How does a small helical protein grip a surface that offers both greasy rings and exposed polar groups? That was the problem posed by our target, a lipocalin-like domain-containing protein, where tryptophan and tyrosine side chains sat beside loops with backbone available for hydrogen bonding. Every structure and every change in binding here was computed, and none was checked by measurement.

The target sequence was: MRKLLFIFTLIFQVAVQAQDAESCNCCSENHIAFDFWVGEWEVVNFQDGSLAGSSVISKEEGGCVIRENWISAKAGYTGTSLNFYNAQTNEWEQLWIDNAGASLKLKGNRVDNQMILTSDEFKKSDGKKYRNRITWTKNDDGTVRQLWEVLGEGNSISIAFDGLYRKAQKTKNR

We began with this 81-residue minibinder: MDDLTFPERVALVRSLLEEVRDAGDDEDRRDAIADQIVAIVERFREEGGGQAHPFMPFNFSPEQLAGLNEDQRAALEEALS

Here is the predicted structure of the unmutated complex.
Amino acid sequence: MRKLLFIFTLIFQVAVQAQDAESCNCCSENHIAFDFWVGEWEVVNFQDGSLAGSSVISKEEGGCVIRENWISAKAGYTGTSLNFYNAQTNEWEQLWIDNAGASLKLKGNRVDNQMILTSDEFKKSDGKKYRNRITWTKNDDGTVRQLWEVLGEGNSISIAFDGLYRKAQKTKNR
Amino acid sequence: MDDLTFPERVALVRSLLEEVRDAGDDEDRRDAIADQIVAIVERFREEGGGQAHPFMPFNFSPEQLAGLNEDQRAALEEALS
């Protein structure tokens, strides 16, 4: 009688712990920090409103990955990225790969309403050092701005891309 | 020729970079191929209002550019900017 009661109590405690372990592996504040980018988007160039492309950005692998699927306004050009929070380094990481054979690795973190990711340093043919910085800004109206800057020597900055993500119009409302 | 997609033009540039490296001491052939490369890359800027997301900073390694001389590399870099 007493041994059966202790076994029942232990089984109940294990079941409670198992439910807590099932809650979510990638639901911490750090893991959801880039969720504002998730959605189906039309993307325009910020300065003139011309079409830059469209993007479907999805949360996958139980919330542990944000996948970007980019379709450029440039004919036939597409790319994809995987984005995740690396709990071992306490940083977000992105790997971008496209069908023109380019790749880009970025890392960084969210600061207030912005996700700020940077590449490793690289040299151009002029022998000078550069670094990419891409900033995604969550706007209050539900849009997202993506600003890609190339940082050079002497604190020089040039803009490689400045896009505004607007929610794509759905073809059917049911 | 003008029907090539953006990724097809990138593939052509890479193929021409290999060809210029393989031209050896044939300077006239190397110069002609380098001019073709620069002309194709200048069209990248004309397409899409100069936006190079996310292509422009990373597409060519030092090994890929090894067949170009310093002036030709500088011309390519200017066309990419």

Its first helix lay against the target's loops around Y77 and A100, while its third helix reached the target's W148.

The first mutant was F6V in the binder's first helix together with three later changes, written F6→V + G48→A + F55→Y + E77→R. Binder F6 had rested against target K74, Y77 and A100, while the other three only grazed target K74, W148 and K124/S125, respectively. It was predicted to perform far worse than the starting design. No reliable pose emerged. Losing the large F6 ring was a plausible cause, though not an isolated one.

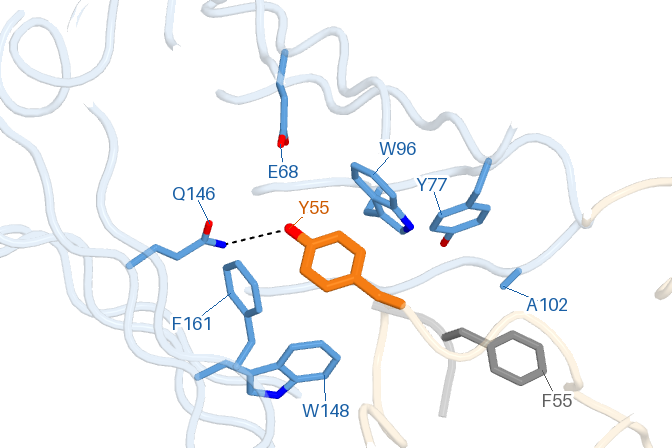
F55→Y near target Y77, W96 and W148, with the old side chain gray, the new one orange and target residues blue. Here and below, any dashes link polar atoms that lie close in one sampled model; the discussion ignores those that don't recur across predictions.

In E19→Q + A52→G, binder E19 had no lasting contact, and binder A52, in helix 3, brushed target A160. Predicted affinity turned out essentially unchanged. The glycine skimmed target W70 and its neighbours, and binder H53, F55 and N59 picked up contacts, without net benefit. We kept the starting design as the current lead.

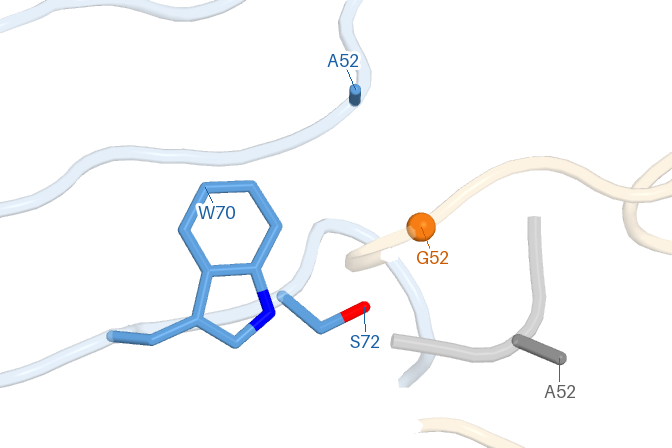
A52→G beside target A52, W70 and S72, with the old binder laid onto the new pose.

Next came R14→E + H53→I. Binder R14 had hydrogen-bonded to the backbone of target A100, and H53 had leaned on target W148. The pair reduced predicted binding, and the complex could not be modelled with confidence. Glutamate cannot donate arginine's hydrogen bond, and isoleucine has no flat ring to offer a tryptophan, so either might have been responsible.

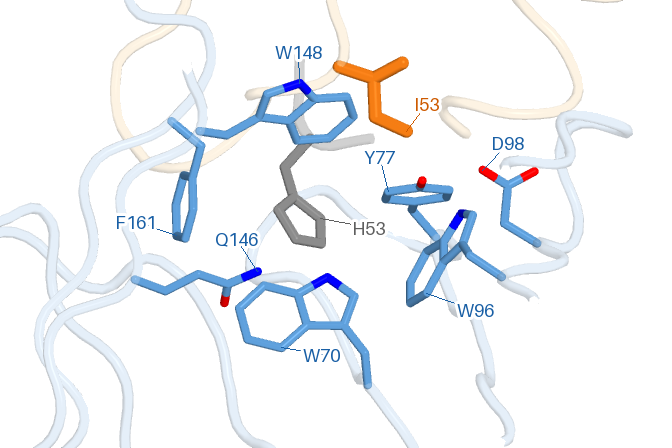
H53→I among target W70, Y77, W96 and W148.

With P7→Y + A52→Y, we replaced a binder proline nestled against target G76, Y77, N99 and A100, and the alanine near target A160. This variant performed far worse than the current lead in the prediction. Its placement was uncertain; perhaps the bulky rings found no room where compact residues had sat.

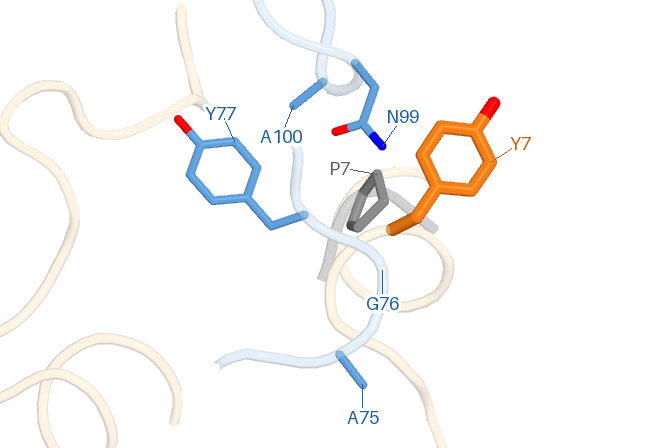
P7→Y by target G76, Y77, N99 and A100.

P7→I + F44→I + R73→H + E77→D changed the same proline, along with binder residues lightly touching target K74 (F44) and the K124/S125 region (R73 and E77). Computed affinity came out lower, again without a trustworthy pose. Proline's particular shape may have mattered, although the accompanying replacements blurred that inference.

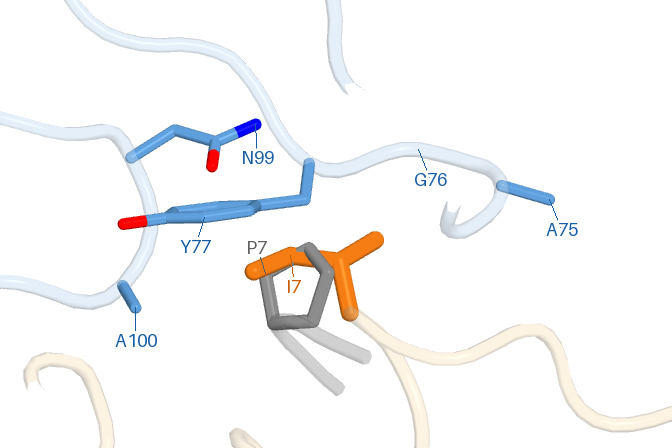
P7→I by target G76, Y77, N99 and A100.

Then came F44→V + A52→G + P54→E + F55→M. Binder F44, A52 and F55 had only brushed target K74, A160 and W148, respectively, and P54, in helix 3, had no steady partner. The combination greatly boosted predicted binding and became the current lead.

The binder shifted. Its E54 hydrogen-bonded to target W70 and S72, lay against K74 and Y77, and formed a salt bridge with K74. The backbone of binder V44 also bonded to that lysine, and binder P57 settled on target A100 and A102. G52 made only light contacts, and M55 none that lasted. A carboxylate suited this cluster of hydrogen-bond donors, making E54 an attractive explanation, but no mutant tested it alone.

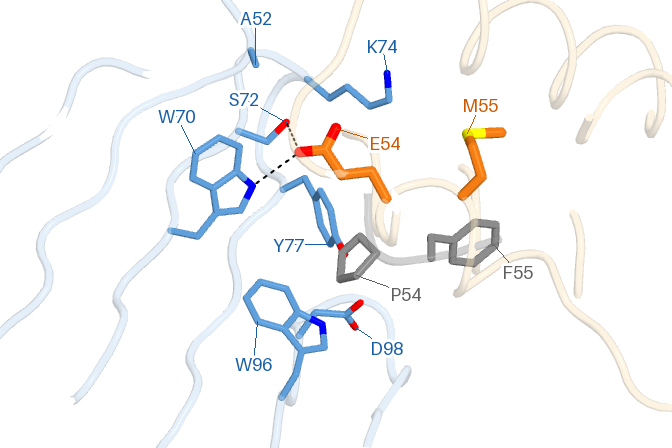
P54→E + F55→M near target W70, S72, K74 and Y77.

F6→Q + M56→F altered the binder's ring at the target loops and a helix 3 methionine resting on target A102 and L104. The variant was predicted to perform worse than the current lead. Q6 merely grazed target Y77, F56 found no stable contact, and the binder moved, gaining some hydrogen bonds but losing those from E54 to target W70 and S72. Giving up both hydrophobic contacts probably helped dislodge it.

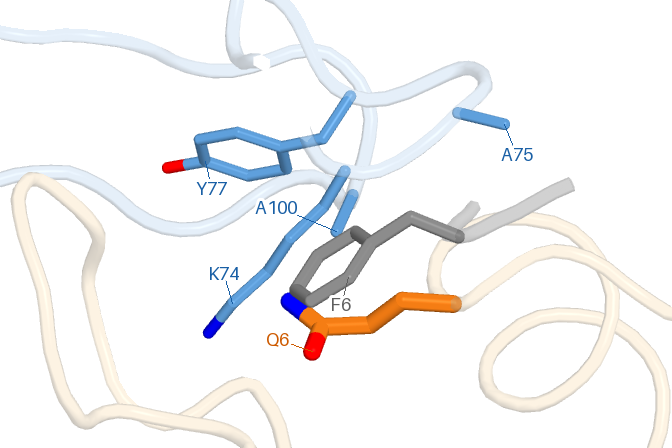
F6→Q beside target K74, A75, Y77 and A100.

R9→A + I33→L involved binder residues in helices 1 and 2, neither in steady contact with the target. Predicted affinity turned out higher, and both replacements were carried forward. The new residues stayed off the interface too. Elsewhere, binder R45 took up a backbone hydrogen bond to target K74 as G48 lost one, and binder Q51 engaged target A52. Alanine and leucine favor helices and may have subtly adjusted the scaffold, but direct contacts did not explain the gain.

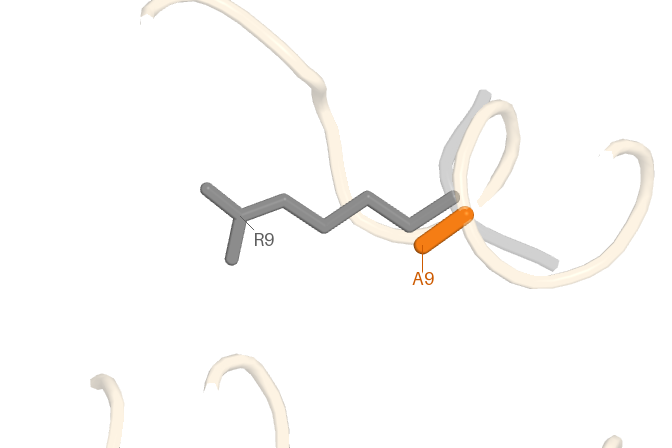
R9→A, with no target residue close enough to be drawn.

Next was V10→M + E47→D + G52→Y + E54→W. Binder V10 had touched target A100, E47 and G52 had bonded through their backbones to target K74 and A160, and E54 had bonded to target W70 and S72. The set reduced modelled binding. M10 and D47 retained their partners, but the pose shifted, with Y52 among the target's aromatic rings and W54 over on target A160. The added ring contacts apparently could not make up for displaced hydrogen bonds, including binder F6's to target A75.

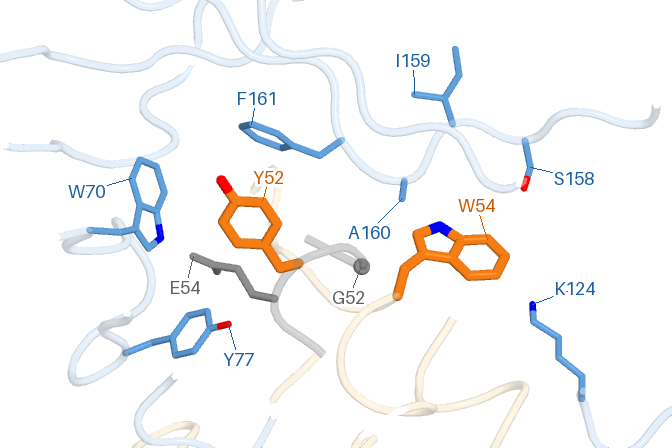
E54→W + G52→Y near target W70, Y77, A160 and F161, with the old binder laid onto the new pose.

D35→A + A39→D changed two positions in the binder's second helix that had no regular target partner. This variant was predicted to perform on par with the current lead and was not kept. Neither new residue engaged the target, and binder L65 slipped off target S125. Moving a charge away from the interface seemed to matter little.

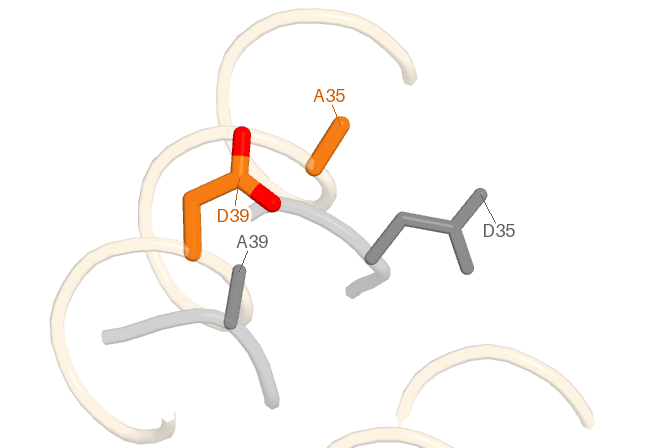
D35→A + A39→D, with no target residue near enough to be drawn.

In P7→F + Q51→L + E54→D + E77→D, the proline had sat on the target loops, binder Q51 had bonded to the backbone of target A52, E54 to target W70 and S72, and E77 had formed a salt bridge with target K124. Computed affinity was far lower, and no dependable pose was found. Aspartate keeps glutamate's charge but shortens its reach, and leucine cannot hydrogen-bond through its side chain; either could have compounded the loss of proline.

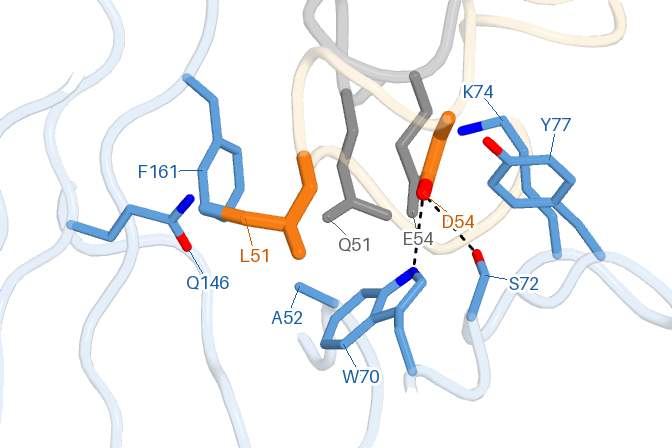
E54→D + Q51→L near target A52, W70, S72, K74 and F161.

F6→R + R45→A + G52→D + M56→L replaced the binder's hydrophobic contacts with target Y77 (F6) and L104 (M56), plus residues whose backbones bonded to target K74 (R45) and A160 (G52). Together they sharply reduced predicted binding. The pose was unresolved, so I could only suspect that charges at positions 6 and 52 were poorly suited to their largely nonpolar surroundings.

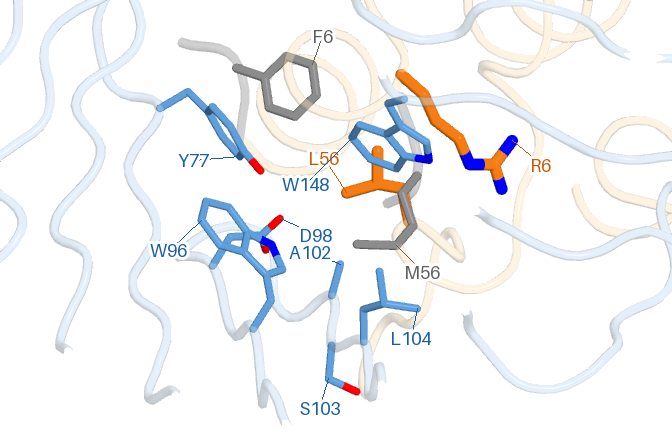
M56→L + F6→R near target Y77, W96, A102 and L104.

G52→S + H53→F + E54→P + P57→A reworked helix 3. Binder G52 and H53 had made backbone bonds with target A160, H53 also lay on target W148 and F161, E54 bonded to target W70 and S72, and P57 covered target A100 and A102. In the prediction, the variant matched the current lead, which we retained.

S52 kept the backbone bond and added another hydrogen bond to target A160, while F53 extended its reach to target W70 and Y77. P54 still touched target K74 and Y77 but lacked the hydrogen bonds, and A57 made only faint contact. Gains at 52 and 53 may have offset those losses, so E54 was evidently not indispensable.

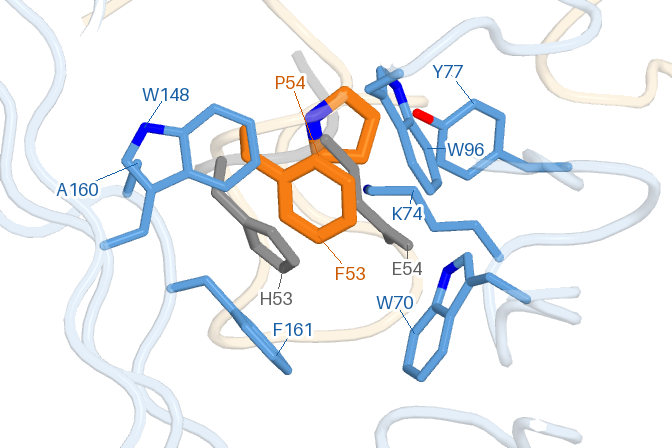
H53→F + E54→P among target W70, K74, Y77, W148 and F161.

P7→A + R73→W changed the binder proline against target G76, N99 and A100, and an arginine just reaching target S125. Predicted affinity turned out far lower, with no credible pose. Since small, branched and aromatic substitutes had all accompanied losses, proline's rigid ring seemed more relevant than size alone, though the tryptophan could also have contributed.

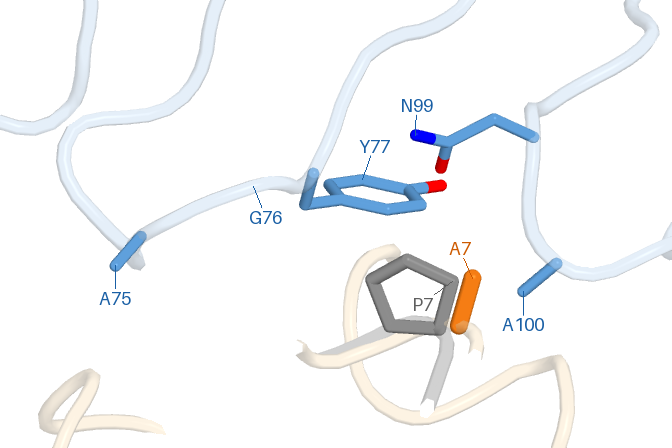
P7→A beside target G76, Y77, N99 and A100.

In G49→T + Q51→Y + R73→L + E77→A, binder G49 had grazed target N45 and S50, Q51 had held target A52 and F161, R73 had brushed target S125, and E77 had paired with target K124 and S125. These replacements greatly reduced computed binding and left the pose in doubt. Removing the salt bridge, losing the glutamine's amide or stiffening the binder's loop were all possible causes.

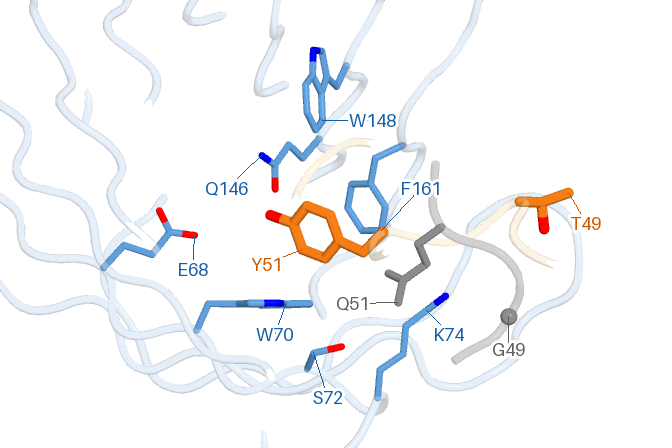
Q51→Y + G49→T near target W70, S72, K74 and F161.

F6→L + E46→M + G49→H + E54→L replaced the binder's loop-contacting ring, residues grazing target K74 (E46) and N45/S50 (G49), and the glutamate bonded to target W70 and S72. The variant was predicted to perform worse than the current lead. L6 kept target K74 and Y77 but lost A75 and A100, L54 touched only Y77, and M46 and H49 had no steady partners. Binder V44, R45 and E47 all lost their backbone bonds to target K74, suggesting that hydrophobic contact alone could not sustain this polar network.

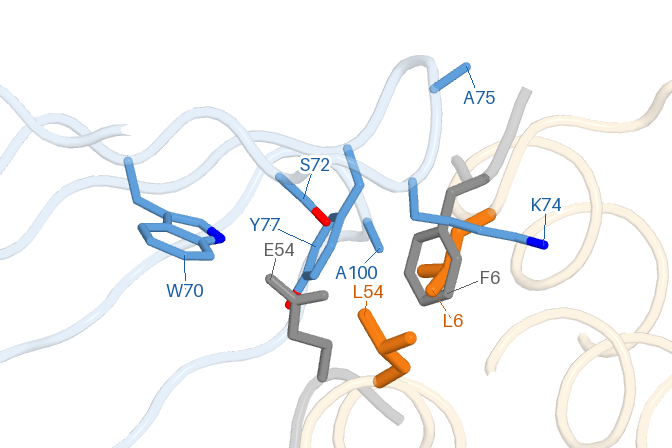
F6→L + E54→L near target W70, S72, K74, Y77 and A100.

The best design overall therefore carried R9→A + I33→L + F44→V + A52→G + P54→E + F55→M. It was predicted to bind far better than the start, with a confidently modelled interface.

Its sequence was: MDDLTFPEAVALVRSLLEEVRDAGDDEDRRDALADQIVAIVERVREEGGGQGHEMMPFNFSPEQLAGLNEDQRAALEEALS

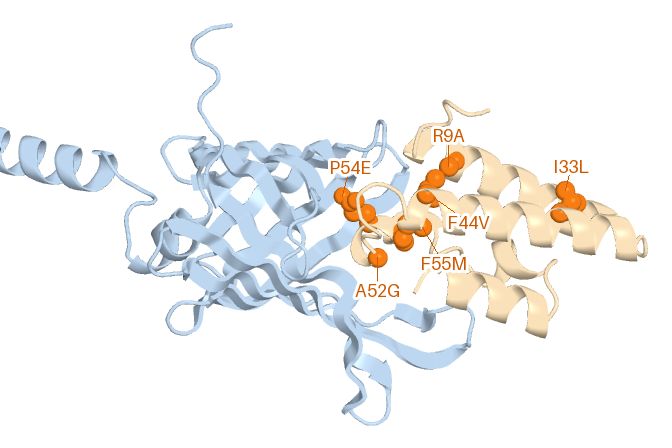
The whole final complex, with the target pale blue, the binder pale orange and side chains that differ from the start as orange spheres.

So what did this target want? With the caution that replacements always came in groups, the predictions favored an aromatic F6 and a rigid P7 on the binder, set against the target loops around Y77 and A100. In helix 3 they favored a small residue at 52, allowing a backbone bond to target A160, and a flat ring at 53, histidine or phenylalanine, against target W148 and F161. Glutamate at 54 suited target W70 and S72, although proline was tolerated alongside S52 and F53. The binder's flexible M56 covered target A102 and L104.

Around these, the favored design offered the backbone of binder residues 44, 45 and 47 to target K74, the amide of Q51 to target A52, and the carboxylate of E77 to target K124. The predictions argued against replacing F6 or P7, putting bulk or charge at 52, and shortening the interface glutamates or trading them for large greasy side chains.